A phenylalanine on a loop of the bacterial ribosomal silencing factor RsfS is the landmark of the site studied here. It shares the site with leucines and other aromatic residues from nearby strands and helices, along with several serines and acidic side chains.

The target sequence is: MVSLTPADNREKAFLCARAALDHKAVDLVILEVKNLSSFTDYFIICSGNSDRQVQAIASHLEEKLGQGGIRPLSIEGKREGRWVLLDYGDVIIHVFYQPVREFYDLERLWSDAPRIELPQPRLHHREEA

The starting design, a minibinder of 63 residues, is: MKVIVMKIRNALALFYRKDGKLVEIPIGSESDASGKVTDEDYEEARKIAEELGAEYHEPEIDQ

Structure prediction before any mutation:
């Protein structure tokens, strides 16, 4: 029997989010959708400022997560760089070209989902200044 | 009413809000993950949106 807890999938979502931020994704949000949708536990939604930046973020995610043994079930939209959907099973990452993100407005569609804050351990040192 | 269509894994799903709730409608190959999403699946999504009286918005993904 495999018991999967939200904390395990949440840490996977944090790893994904950090990988996207490492490659300059902006406006990143994490939504806990497990009680609202049947197909995943977390959405990560973030943006790039061009189709090429979106593609680069998606490629970085694949490379970085793959180094940790995390492989996608599917990737859609990477060739166009406007809405890339990277399906990691319990976590789905949406990398949007920013105007396309505004058009689809997935955050409104899942407005009932709790927003999960990404912990930043290094930011604690900055607060002492 | 706005409906959004997403390709997740090898399935298509249609999403919208009704009465303050998210509605999810799987389309085509959602039960057969090895299947591929086809132009017919996208046409089915468009027809469902039309039956709902909703604005249909296709994702701008590989065509």
């Amino acid at each position: 029997m495999v018991s999967l807890t939200p904390a395990d999938n949440r840490e996977k979502a944090f790893l994904c989010a950090r990988a996207a931020l490492d490659h300059k994704a902006v406006d990143l949000v994490i939504l806990e959708v497990k009680n609202l949708s049947s197909f995943t536990d977390y959405f990560i939604i973030c943006s790039g400022n061009s189709d090429r930046q979106v593609q680069a973020i998606a490629s970085h995610l694949e490379e970085k997560l793959g180094q940790g043994g995390i492989r996608p079930l599917s990737i859609e939209g990477k060739r166009e760089g406007r809405w890339v959907l990277l399906d990691y099973g319990d976590v789905i990452i949406h990398v949007f070209y920013q105007p396309v993100r505004e058009f689809y407005d997935l955050e409104r569609l899942w407005s009932d989902a709790p927003r999960i804050e990404l912990p930043q351990p290094r930011l604690h040192h900055r607060e002492e200044a | 009413m706005k409906v959004i269509v997403m390709k997740i894994r090898n399935a298509l799903a249609l999403f919208y809000r009704k009465d303050g709730k998210l509605v999810e409608i799987p389309i085509g190959s959602e039960s057969d993950a090895s299947g591929k999403v086809t132009d017919e699946d996208y046409e089915e999504a468009r027809k469902i949106a039309e039956e709902l009286g909703a604005e249909y918005h296709e994702p701008e993904i590989d065509q």

Every structure and outcome below comes from computational prediction, and none has been measured.

The binder meets the target with four strands and adjoining loops. Its Ile8, Phe15 and Glu24 lie against that phenylalanine, target Phe39. Each candidate is compared with the parent sequence, meaning the best design so far.

## Candidate 1: position 57

Mutating binder His57 to Gln leaves the ranking about the same. Both side chains rest against target Phe103 from the fourth strand, so this contact does not seem to need a ring. The parent sequence keeps His57.

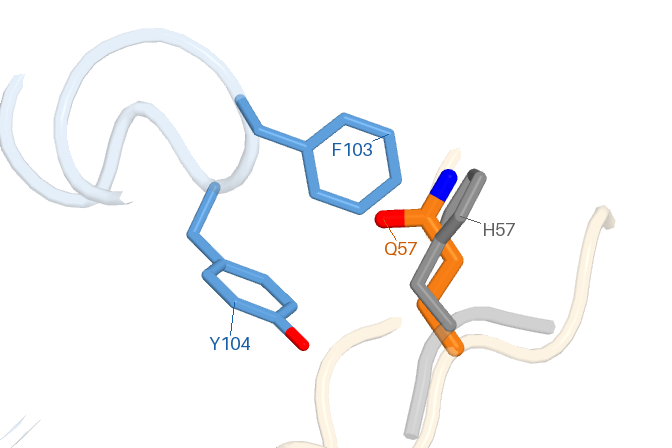
His57 to Gln beside target Phe103 and Tyr104, with the old side chain in gray, the new one in orange and target residues in blue. In every panel, a dashed line is a polar contact in that particular model; the text counts only contacts that most of the models share.

## Candidate 2: positions 9 and 16

Arg9 to Met, together with Tyr16 to Pro, ranks worse. In the parent sequence, loop residue Arg9 forms a salt bridge with target Asp87 and hydrogen bonds to the backbone of target Phe39 and Gly89, while Tyr16 only grazes target Leu109. The candidate cannot be placed reliably on the target. Methionine lacks arginine's charge and side-chain donors, and proline may disrupt the second strand, so either could be responsible. Both are dropped.

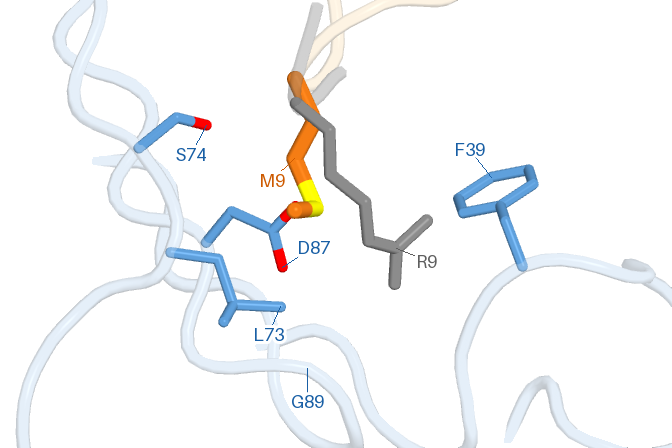
Arg9 to Met, with the variant laid onto the earlier design's pose, near target Phe39, Leu73, Asp87 and Gly89.

## Candidate 3: position 4

The calculation disfavors Ile4 to Lys. Ile4, on the first strand, sits against target Tyr104 and Leu109, and with lysine there the prediction yields no dependable binding arrangement. A likely reason is the cost of burying a charge among hydrophobic side chains. Ile4 stays.

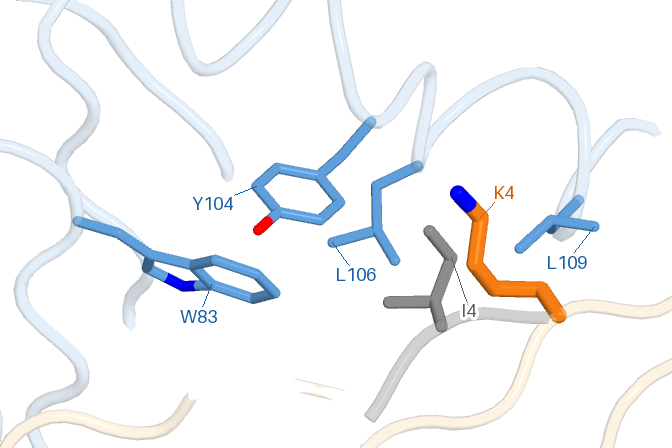
Ile4 to Lys among target Trp83, Tyr104, Leu106 and Leu109.

## Candidate 4: position 15

With Phe15 to Trp, the modelled interaction gets much stronger. From the second strand, phenylalanine touches target Phe39, Leu109 and Trp110. Tryptophan keeps Leu109 and Trp110, leaves Phe39 and reaches target Phe43 and Leu106, suggesting that its larger ring fills this hydrophobic region more completely.

Nearby, binder Ala11 now meets Phe39 and binder Glu24 gains a hydrogen bond to target Ser37, although the first strand gives up some contacts. Trp15 enters the parent sequence.

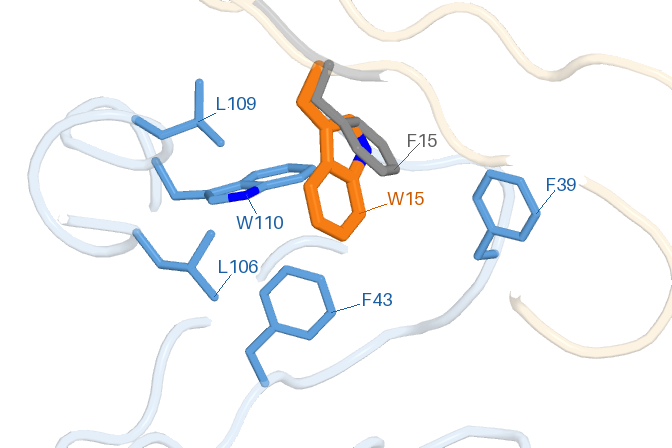
Phe15 to Trp with target Phe39, Phe43, Leu106, Leu109 and Trp110.

## Candidate 5: position 7

Lys7 to Ala scores below the parent sequence. The first-strand lysine forms a salt bridge with target Glu76, whereas alanine only brushes target Leu85 and Asp87. Binder Arg9 also loses its salt bridge with Asp87, so the cost may reflect poorer charge pairing across this acidic stretch. Lys7 is retained.

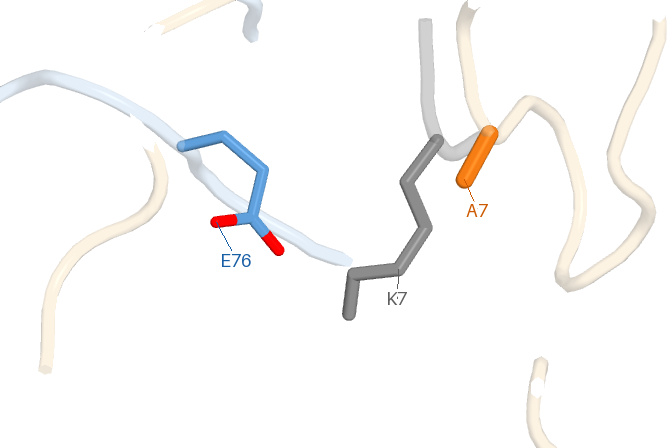
Lys7 to Ala beside target Glu76.

## Candidate 6: position 24

Glu24 to Gln is predicted to diminish binding greatly. On the third strand, glutamate hydrogen bonds to target Ser37 and the backbone of Ser38 while lying against Phe39. Glutamine still bonds to both serines and touches Phe39, so the contacts do not explain so large a drop. A charged carboxylate may simply be the better acceptor for this loop. Glu24 stays.

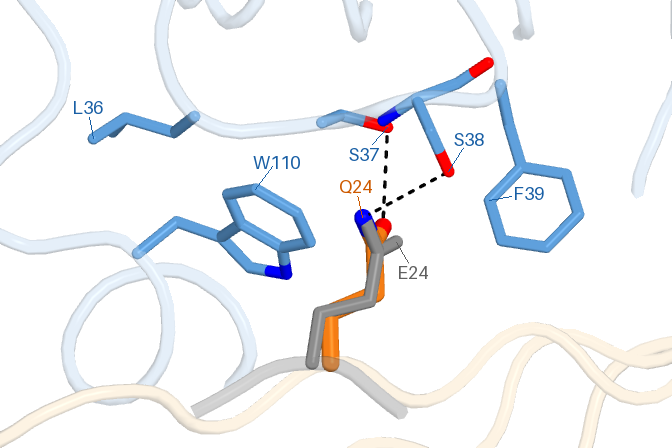
Glu24 to Gln beside target Leu36, Ser37, Ser38, Phe39 and Trp110.

## Candidate 7: positions 4 and 16

Combining Ile4 to Trp with Tyr16 to Val makes the modelled interaction weaker. Trp4 keeps isoleucine's current partners, target Trp83 and Tyr104, and adds Leu109. Position 16 remains at the fringe of the interface. Elsewhere, binder Trp15 loses target Leu106, and binder Arg17 loses a hydrogen bond to the backbone of target Arg108. The bulky ring may displace its neighbours, but its effect cannot be separated from that of Val16. Neither is kept.

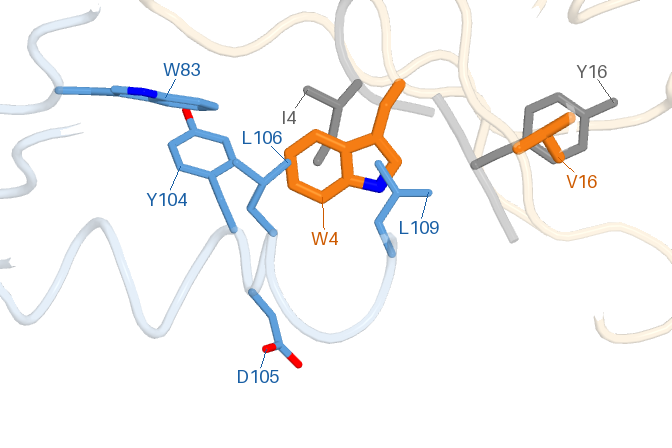
Ile4 to Trp and Tyr16 to Val with target Trp83, Tyr104, Leu106 and Leu109.

## Candidate 8: position 13

Ala13 to Val ranks far worse. Both residues contact target Phe39 from the second strand. The first strand gains some contacts while binder Trp15 loses target Leu106, changes that hardly account for the size of the drop. One possibility is that a branched side chain crowds Phe39 where a methyl group fits. Ala13 remains.

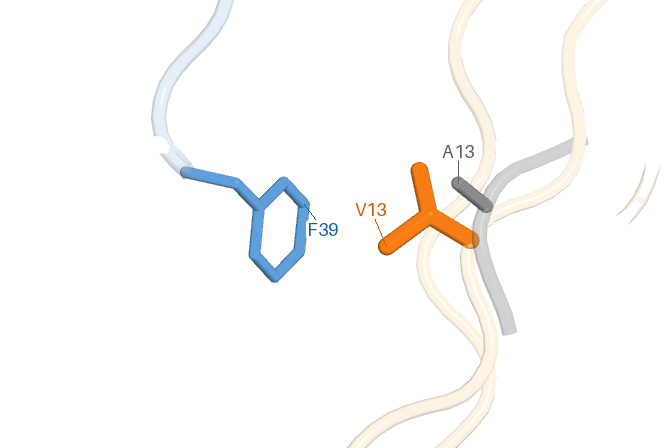
Ala13 to Val beside target Phe39.

## Candidate 9: positions 26 and 61

Pro26 to Val and Ile61 to Ser together score above the parent sequence. Valine, like proline, touches target Phe39 from the third strand. In the binder's tail, Ile61 only skims target Glu76 and Gly77, and serine has no lasting partner.

Valine generally suits a strand better than proline, and serine suits an exposed loop better than isoleucine. Either could contribute, since the contacts show no clear cause. Both are carried forward.

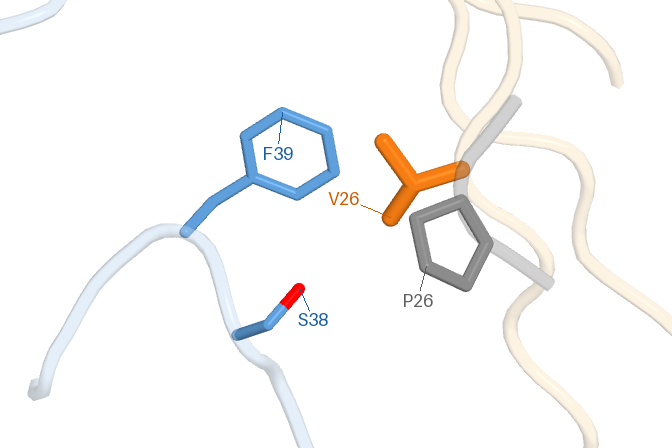
Pro26 to Val beside target Ser38 and Phe39.

## Candidate 10: position 8

Ile8 to Trp is strongly disfavored by the calculation. Isoleucine, on the first strand, fits among target Phe39, Leu85 and Ile92. Tryptophan loses Leu85, and neighbouring binder Arg9 no longer lies closely against target Leu73 and Asp87. The ring is probably too large for this space. The parent sequence keeps Ile8.

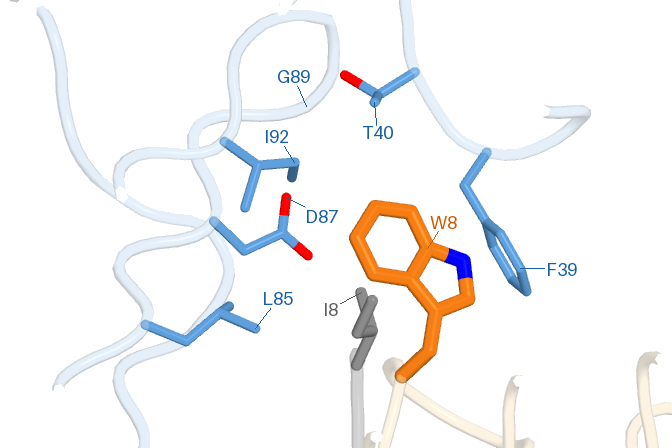
Ile8 to Trp among target Phe39, Leu85, Asp87 and Ile92.

## Candidate 11: positions 15 and 58

Trp15 to Asn, paired with Glu58 to Gln, is predicted to diminish binding. Asparagine keeps target Leu109 and Trp110 but loses Phe43, Trp83 and Leu106. On the fourth strand, position 58 loses its backbone hydrogen bond to target Tyr104. A small polar residue plausibly underfills the hydrophobic region, in line with candidate 4, although Gln58 may share the cost. Both mutations are discarded.

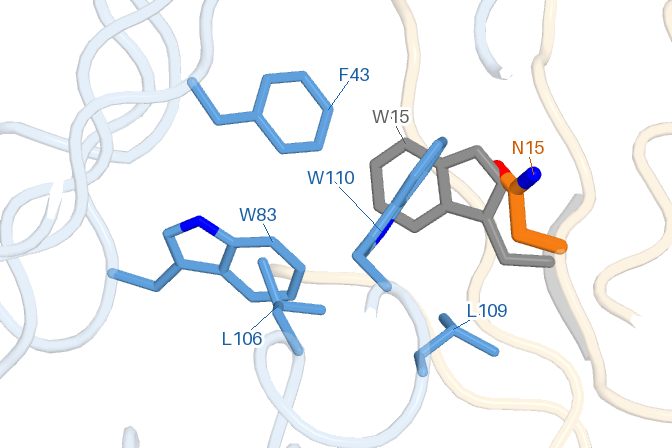
Trp15 to Asn with target Phe43, Trp83, Leu106, Leu109 and Trp110.

## Candidate 12: position 9

Arg9 to His scores far below the parent sequence. Histidine still touches target Leu73 and bonds to the backbone of Gly89, and its own backbone bonds to target Asp87. However, the salt bridge with Asp87 and the hydrogen bond to the Phe39 backbone are gone. This single mutation suggests that arginine's reach and charge matter, which also fits the methionine in candidate 2. Arg9 stays.

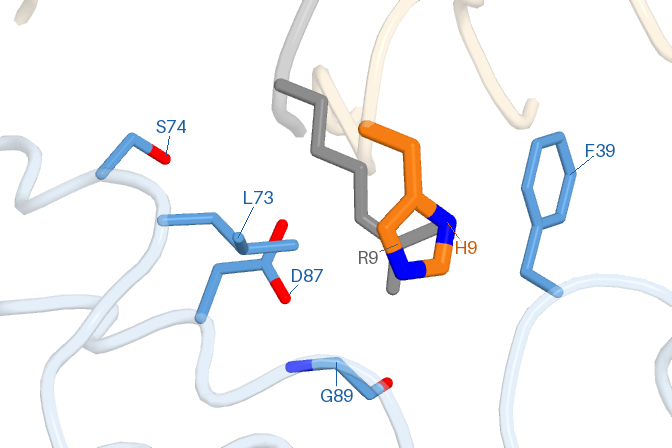
Arg9 to His near target Phe39, Leu73, Asp87 and Gly89.

## Candidate 13: position 63

Predicted binding is essentially unchanged by Gln63 to Met. The binder's last residue trades a contact with target Arg82 for one with Glu80. Chain ends are often mobile, which may be why the exchange matters little. Gln63 is retained.

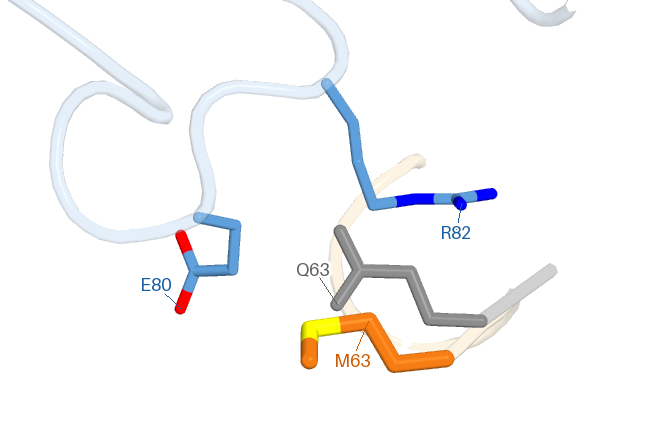
Gln63 to Met near target Glu80 and Arg82.

## Candidate 14: position 22

Leu22 to Ala ranks about level with the parent sequence. Alanine still meets target Leu109 and Trp110 from the third strand, although binder Arg17 loses its salt bridge with target Asp112. Neither leucine's full bulk nor that bridge appears essential here. With no clear gain, Leu22 stays.

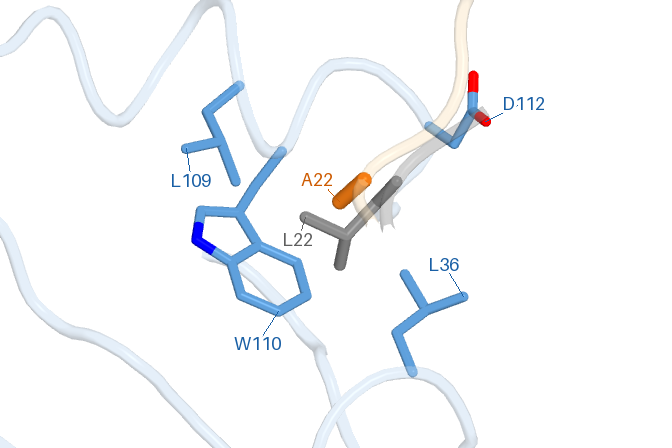
Leu22 to Ala with target Leu36, Leu109, Trp110 and Asp112.

## Candidate 15: positions 59 and 60

Pro59 to Ala with Glu60 to Pro is predicted to boost binding. Alanine preserves the contact with target Trp83. Glu60 has no consistent partner, whereas Pro60 settles against target Glu76, Gly77, Trp83 and Leu85.

Shifting the proline along this loop plausibly adds hydrophobic contact and removes a negative charge near an acidic surface, though neither mutation is tested alone. The gain comes despite the loss of the salt bridge between binder Lys7 and Glu76. Both mutations join the parent sequence.

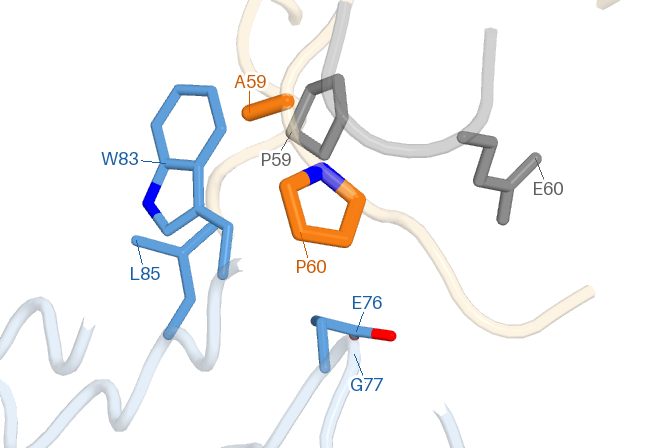
Pro59 to Ala and Glu60 to Pro, with the old binder laid onto the new pose, near target Glu76, Gly77, Trp83 and Leu85.

## Candidate 16: positions 17 and 22

A candidate carrying Arg17 to Leu and Leu22 to Val ranks worse. From the second strand, Arg17 hydrogen bonds to target Ser111 and the Leu109 backbone and pairs with Asp112. Leucine keeps only the nonpolar contact with Leu109. Val22 holds on to target Leu109 and Trp110 but loses Leu36 and a backbone hydrogen bond to Asp112. Since position 22 tolerates alanine in candidate 14, losing arginine is the likelier cause, but this remains an inference. Neither mutation is kept.

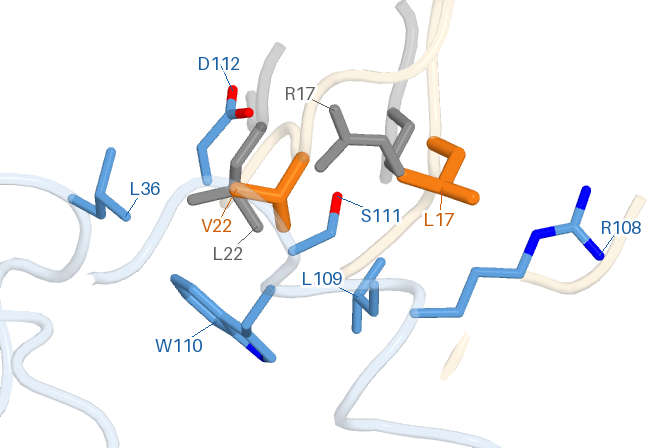
Arg17 to Leu and Leu22 to Val with target Leu36, Leu109, Trp110, Ser111 and Asp112.

## The final design

The best design is candidate 15, which ranks far better than the start and has a confidently predicted interface. It carries Phe15 to Trp, Pro26 to Val, Pro59 to Ala, Glu60 to Pro and Ile61 to Ser.

Its sequence is: MKVIVMKIRNALALWYRKDGKLVEIVIGSESDASGKVTDEDYEEARKIAEELGAEYHEAPSDQ

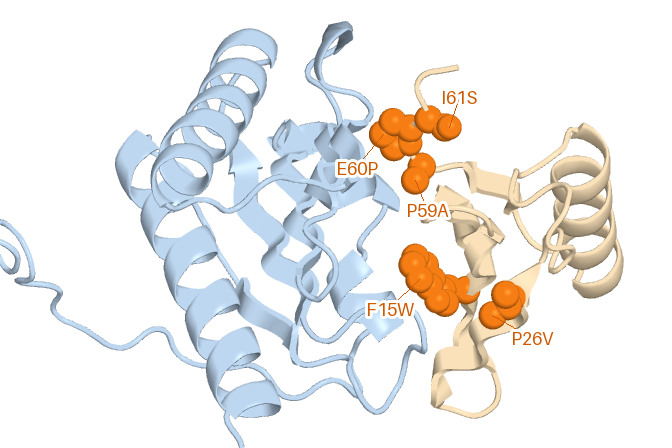
The whole final complex, with the target in pale blue, the binder in pale orange and side chains that differ from the start as orange spheres.

## What RsfS asks of a binder

The predictions favor a hydrophobic face with side chains sized to each position. Binder position 15 does best with a large aromatic, tryptophan, against target Phe43, Leu109 and Trp110. Beside target Phe39, they favor isoleucine at position 8 and alanine at 13, and the larger residues tried there are heavily penalized. Position 4 suits a moderate aliphatic side chain near target Tyr104.

Around this face, the calculation favors arginine at binder position 9 for target Asp87 and nearby backbone, and glutamate at 24 for target Ser37 and Ser38. Lysine at 7 is preferred to alanine, and arginine at 17 is probably worth keeping. Val26 with Ser61 is favored as a pair, as is Ala59 with Pro60, which lie against target Trp83. Binder positions 22, 57 and 63 tolerate the single mutations tried.

The changes to avoid, according to the predictions, are a positive charge at position 4, extra bulk at 8 or 13, loss of the charged side chains at 9 or 24, and probably a small polar residue at 15.